Scientist: The target is a YfiR family protein from Comamonas.

Target sequence: MPAVRLMRQTATFLLCSSLCTLATMSAVQAAPSALAVKAALLFKLPRFVYLPYLEDNAPLTLCILDSNPFGQALQTLAQTPVDGRTVQLHMPHSTSDAQACNLAFLPDSTNARNTLPTRLQALAAYPMLTVSDIPGFAQAGGMVELADHPENQGKVQIVINQSAAASQGIRFNAQLLRLATLLP

Starting binder: MEEEYSEFEKRVIRIANRIDEENELSDNIAKDIAGDFLVAVKALGLFEELKGKSDEELKEIIKQVADYIQ

Modelled complex:
């Protein structure tokens, strides 16, 4: 009698703990392969974009805003020049510290989504290519969105706002434009 | 294991070479992108998740990036 009752109590406690753990593992994140694809795209993107404010032979200042979602991949990829340019990584924690960025990546987060219009307006004061995986980034006035493709796990779609890029004189290679989803 | 990961790298590079050849991509574009992808996979600790993917699945992942570059 008492041994059976004690085993029931311990089993109930363990099951409750397991259920709570499972509940905290909600699948909100993109497929992990998509993150590797986004990193690769981010570092190849400058080869296919004309940045009129970037002098010949100048280093590329590549910024990650807020927090680094790419882990060690960011620093490892930055060790190799991109299109002959040395990559300089910068991780500003404010928009005012981002003014030196040639390319800025804004990682998706609840806070980033909620502040997006204000941040885009502030970043527009400086010549830079804006890139993000925030859903709707291109529609909101960002230049390049790396969108998760809901039907194909791990597939990333490029969405380009040409009007936003054109306001900074930024042009995209015809090959990239042919493959991307374009917004007016 | 390092040997198992090295074989995965060779597999991905072979797939990328095939993409470059099939699509007549100059300058080894798909292979170059696959190199960056492999760096990211290692740094993000994604090998165990990706090692079981088929050649077709890996090809689709790499090809989408190569299509954007050429």

Every structure and binding outcome here is computed, not measured.

The first variant changes the binder's Ala40→Asp, where alanine rests against the target's Ala36. What happens?

Colleague: It ranks worse, with no reliable binding pose. A carboxylate probably loses water in that nonpolar spot without finding a partner.

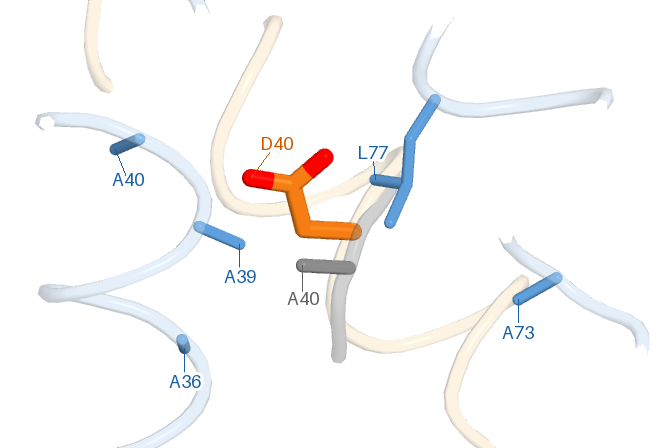
Ala40→Asp near target Ala36 and Leu77, with the old side chain gray, the new one orange and target residues blue. Throughout, dashed lines are the polar contacts of just the one model drawn; the text goes by what most predictions agree on, which may be fewer bonds.

Scientist: Binder Val39 packs against target Thr76 and Leu77. What about Val39→Glu?

Colleague: That is a predicted loss, and the binder's placement becomes uncertain. Charge is probably a poor substitute for valine's compact hydrophobic contact.

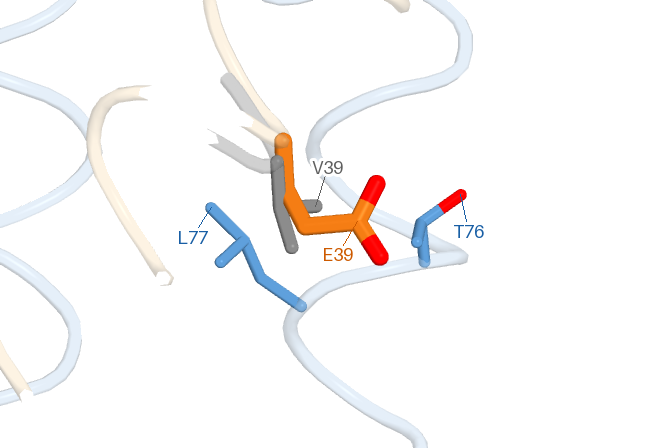
Val39→Glu beside target Thr76 and Leu77.

Scientist: And Asp32→Tyr? The aspartate forms salt bridges with target Lys44 and Arg47.

Colleague: Predicted binding is weaker, and no dependable complex emerges. Tyrosine likely offers too much bulk and no complementary charge.

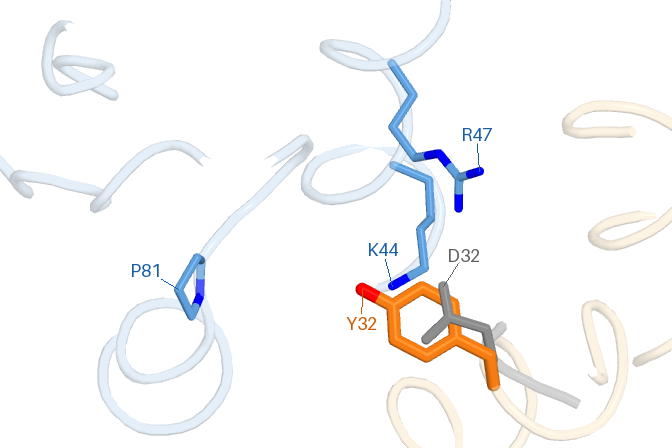
Asp32→Tyr near target Lys44 and Arg47.

Scientist: What does Ala40→Lys do at the contact with target Ala36?

Colleague: It ranks about the same, so the baseline stays. The binder shifts: lysine reaches target Leu77, and binder Leu46 and Glu49 meet target Ser33, while Asp32 loses both salt bridges. Gains and losses may cancel.

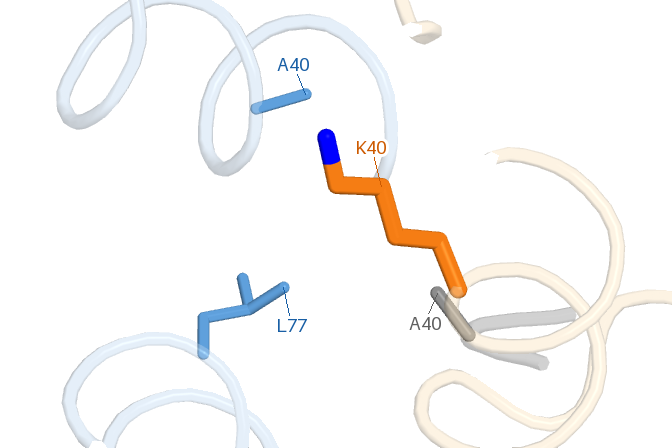
Ala40→Lys with target Ala40 and Leu77, the old binder laid onto the new pose.

Scientist: Binder Ala43 sits against target Gln72 and Ala73. How does Ala43→Val fare?

Colleague: It makes a poorer predicted binder, without a convincing pose. Valine branches right beside the backbone, which may crowd the target helix.

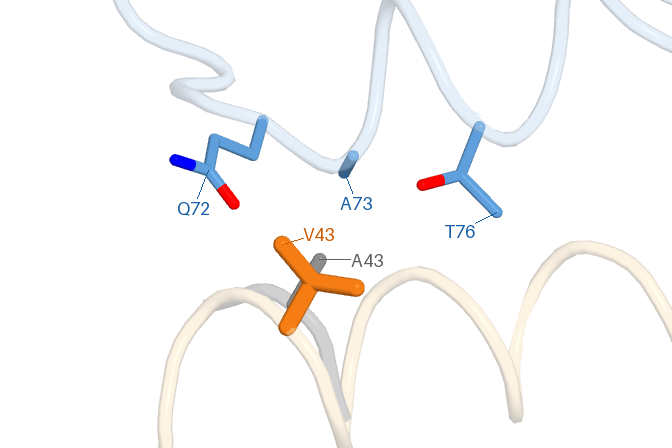
Ala43→Val facing target Gln72, Ala73 and Thr76.

Scientist: Suppose Val39→Met, Leu44→Tyr and Ile61→Leu come together. On the target, the valine touches Thr76 and Leu77, the leucine Leu35 and Phe70, and the isoleucine Ser33.

Colleague: The combination is predicted to be harmful and leaves the pose unresolved. Reshaping three packed side chains could spoil the fit, but none can be singled out.

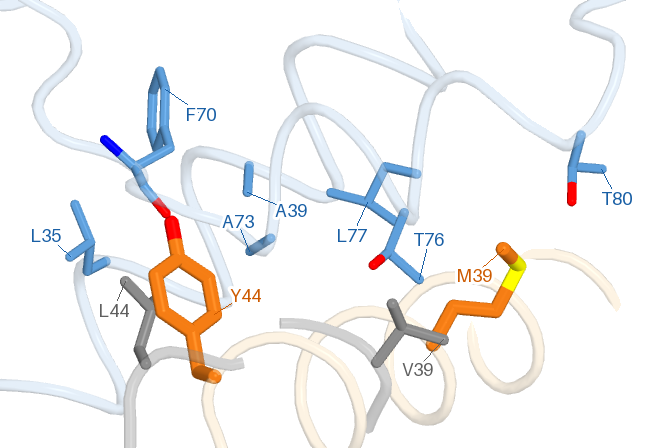
Leu44→Tyr and Val39→Met near target Leu35, Phe70, Thr76 and Leu77.

Scientist: What about Leu50→Lys, Val65→Glu and Gln70→Met? Leu50 grazes target Ser33, Val65 packs against target Val37 and Leu41, and Gln70 contacts target Gln175, partly through a backbone hydrogen bond.

Colleague: This variant ranks worse and has no trustworthy pose. Glutamate against hydrophobic residues is one suspect, though the changes aren't separated.

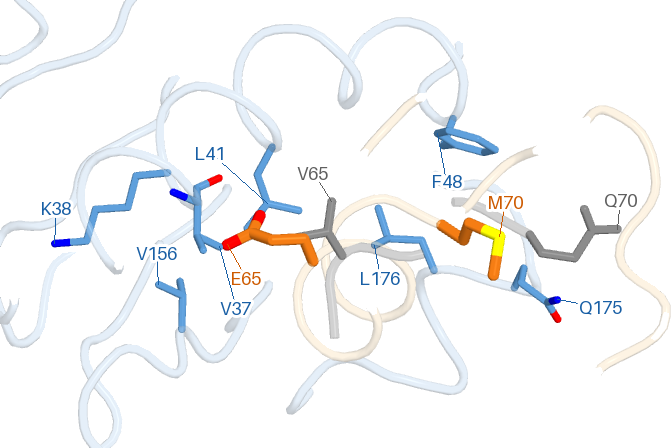
Val65→Glu and Gln70→Met, overlaid on the earlier pose, near target Val37, Leu41 and Gln175.

Scientist: Take Ala40→Leu, Ala43→Ile and Leu50→Arg. The alanines meet target Ala36, Gln72 and Ala73, and the leucine brushes target Ser33.

Colleague: Together they give a predicted loss, with the binder's position unclear. Enlarging both alanines might hold the helices apart, though arginine could contribute.

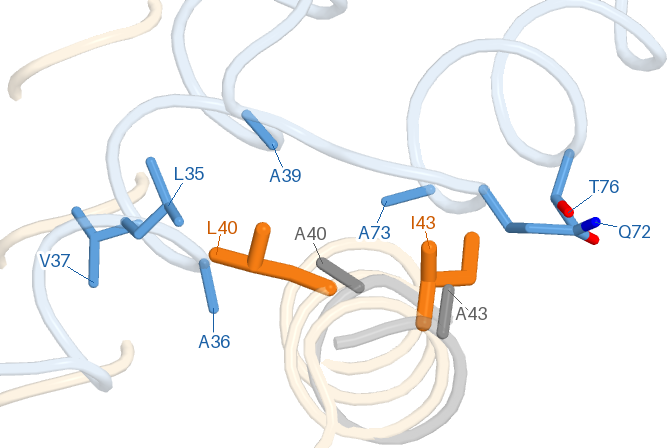
Ala43→Ile and Ala40→Leu, overlaid on the earlier pose, near target Ala36, Gln72 and Ala73.

Scientist: And Ala40→Leu alone, opposite target Ala36?

Colleague: It too ranks worse, with no credible pose. Since lysine was tolerated, size alone isn't the explanation. Perhaps a flexible chain can bend away where branched leucine cannot.

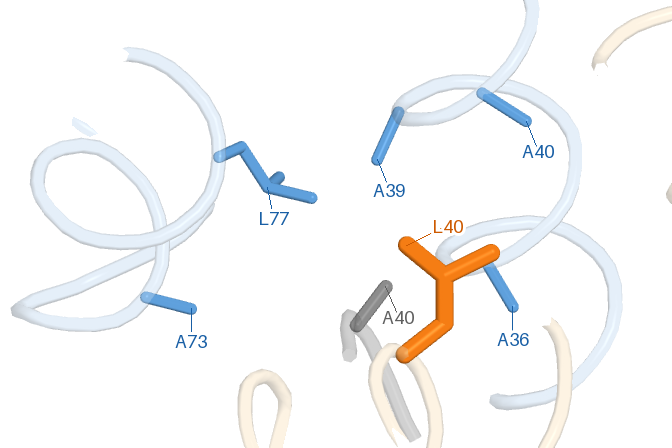
Ala40→Leu near target Ala36, Ala73 and Leu77.

Scientist: How about Leu50→Tyr, at that light contact with target Ser33?

Colleague: Predicted binding is much stronger, and this becomes the baseline. Tyrosine only skims target Ser33, Ala36 and Val37, while binder Asp32 adds packing against target Lys44. The ring may fill out the interface's edge, but these contacts hardly explain so large a gain.

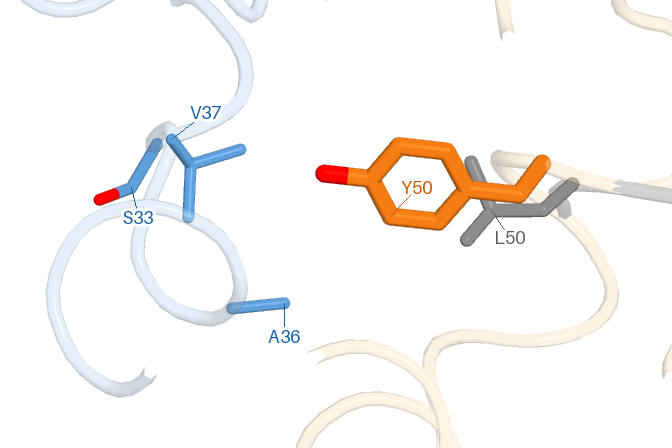
Leu50→Tyr beside target Ser33, Ala36 and Val37.

Scientist: With Tyr50 in place, what does Ala43→Leu do against target Gln72 and Ala73?

Colleague: It ranks far worse, and no pose is well supported. Bulky hydrocarbon apparently fits badly here, even when it branches farther out.

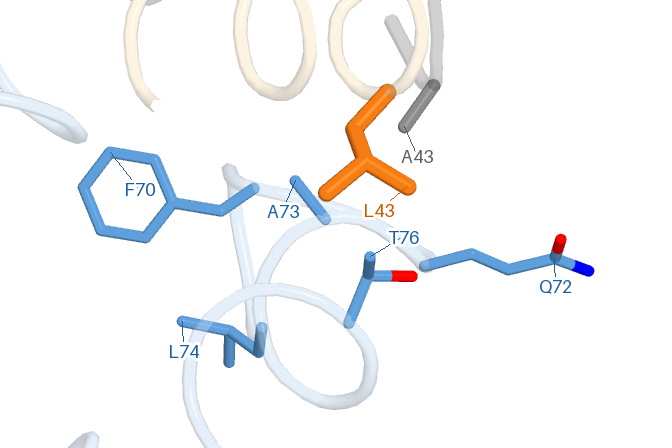
Ala43→Leu, overlaid on the earlier pose, near target Gln72, Ala73 and Thr76.

Scientist: Binder Ile33 lies against target Lys44. What comes of Ile33→Leu?

Colleague: A large predicted loss. Leucine still touches Lys44 and adds target Ala40, and binder Glu49 gains a hydrogen bond to target Ser33's backbone. The contacts don't explain the drop; isoleucine's exact shape may matter.

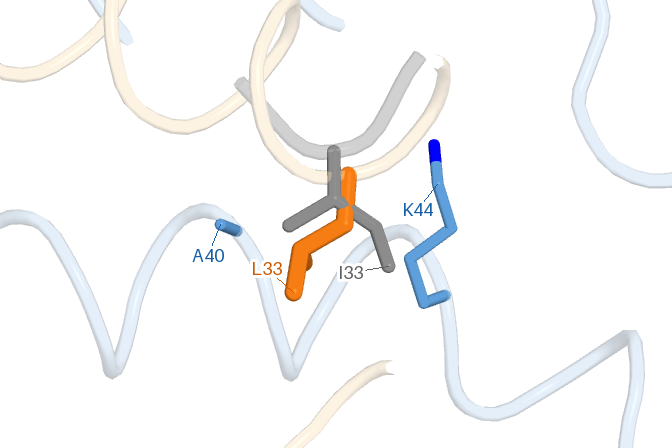
Ile33→Leu with target Ala40 and Lys44.

Scientist: What about Ala43→Val on this baseline, again facing target Gln72 and Ala73?

Colleague: It is a far poorer predicted binder and lacks a reliable pose. Tyr50 doesn't seem to relieve the suspected crowding.

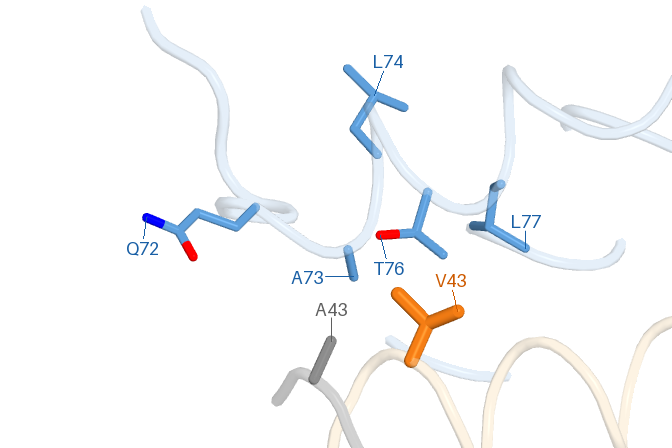
Ala43→Val near target Gln72, Ala73 and Thr76.

Scientist: Binder Tyr68 packs against target Ile158, Leu176 and Leu179, and hydrogen-bonds to Ile158's backbone. And Tyr68→Ser?

Colleague: Predicted binding is much weaker. Serine scarcely reaches those residues, and the hydrogen bond disappears. It keeps a hydroxyl, but probably needs the ring to position it and fill the hydrophobic pocket.

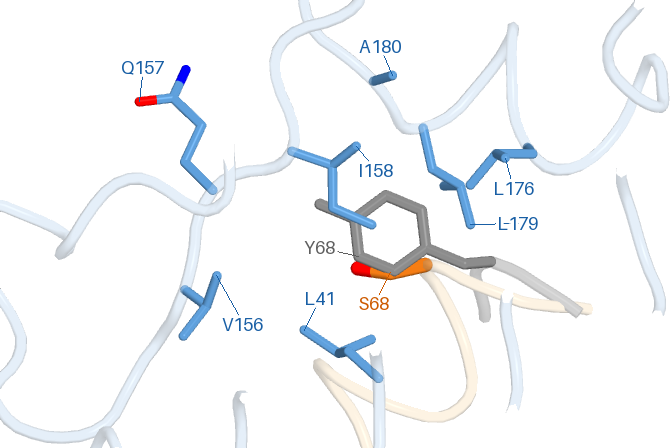
Tyr68→Ser among target Ile158, Leu176 and Leu179.

Scientist: How does Phe37→Arg fare? The phenylalanine rests on target Ala36.

Colleague: The change is predicted to be very harmful, leaving the docking uncertain. Arginine likely brings an unpaired charge to a nonpolar patch that the ring covered.

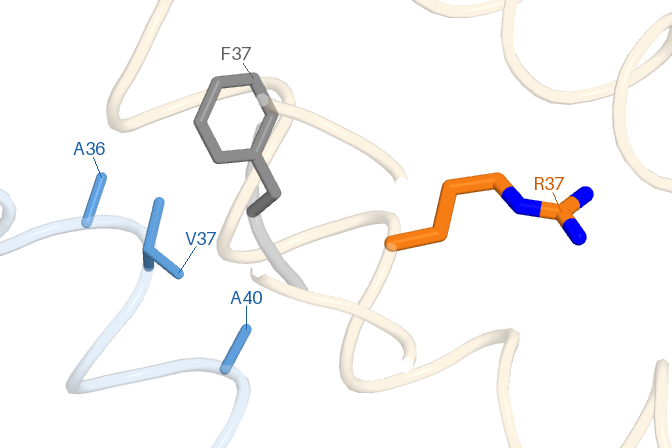
Phe37→Arg, overlaid on the earlier pose, near target Ala36, Val37 and Ala40.

Scientist: Binder Ile69 contacts target Lys44 and Phe48. What does Ile69→Phe do?

Colleague: It ranks far better and is carried forward. Phenylalanine keeps both contacts and adds target Leu41 and Leu45, suggesting that it fills hydrophobic space isoleucine left open.

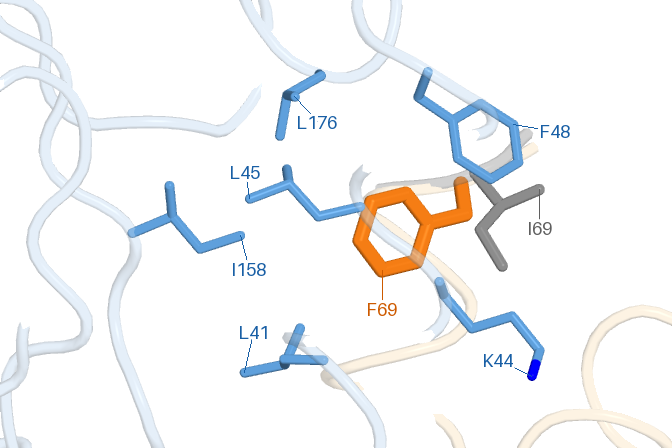
Ile69→Phe among target Leu41, Lys44, Leu45 and Phe48.

Scientist: And Ile29→Tyr, where the isoleucine lightly touches target Arg47 and Phe48?

Colleague: Predicted binding weakens. Tyrosine only brushes Arg47, and binder Asp32 loses its packing and salt bridge with target Lys44. The ring may disturb its neighbor while adding little itself.

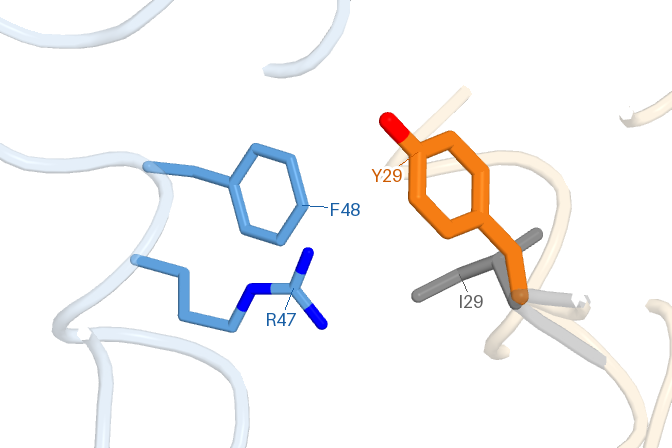
Ile29→Tyr beside target Arg47 and Phe48.

Scientist: Consider Ala43→Glu, Glu60→Asp and Val65→Ala together. Ala43 meets target Gln72 and Ala73, Glu60 grazes target Lys155, and Val65 packs against target Leu41.

Colleague: That is a predicted gain, and all three are kept. Glu43 retains alanine's contacts and hydrogen-bonds to target Thr76. Asp60 still grazes Lys155, while Ala65 only skims target Val37 and Leu41. Binder Tyr68 gains hydrogen bonds to the backbone of target Val156 and Leu176, though a few contacts go, including Phe69's with target Leu45. Glutamate's polar reach may help, or alanine may let its helix settle, but neither is isolated.

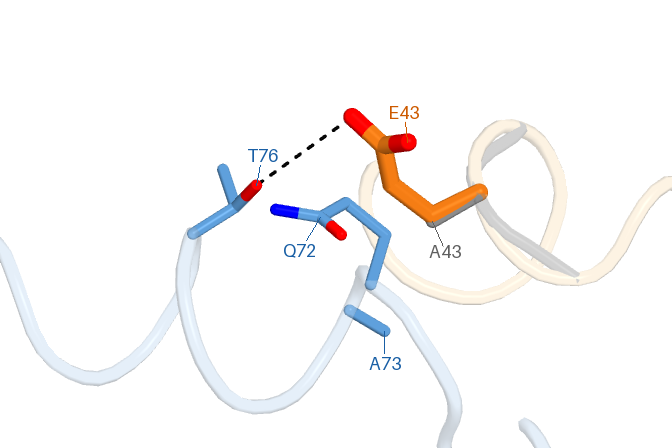
Ala43→Glu facing target Gln72, Ala73 and Thr76.

Scientist: Which design is best overall?

Colleague: That one, carrying Ala43→Glu, Leu50→Tyr, Glu60→Asp, Val65→Ala and Ile69→Phe. It ranks far better than the start, with a confidently predicted interface in which Tyr50 hydrogen-bonds to target Ser33's backbone.

Final binder: MEEEYSEFEKRVIRIANRIDEENELSDNIAKDIAGDFLVAVKELGLFEEYKGKSDEELKDIIKQAADYFQ

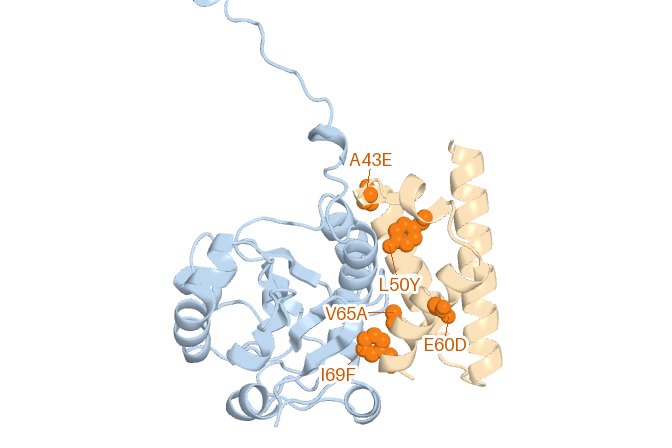
The final complex, with the target pale blue, the binder pale orange and side chains that differ from the start as orange spheres.

Scientist: So what does this target want from a binder?

Colleague: The predictions favor aromatic rings at four binder positions: Tyr68 against target Ile158, Leu176 and Leu179; Phe69 against target Leu41, Lys44 and Phe48; Phe37 over target Ala36 and Val37; and Tyr50 beside target Ser33. They also favor acidic Asp32 opposite target Lys44 and Arg47, isoleucine at binder positions 29 and 33, and compact Val39 against target Thr76 and Leu77. Binder position 40 suits alanine and tolerates lysine, while 43 takes alanine or, alongside the changes at 60 and 65, glutamate.

They argue against branched hydrophobic residues at binder positions 40 and 43, acids at 39 and 40, arginine at 37, tyrosine at 29 or 32, and trimming Tyr68 to serine.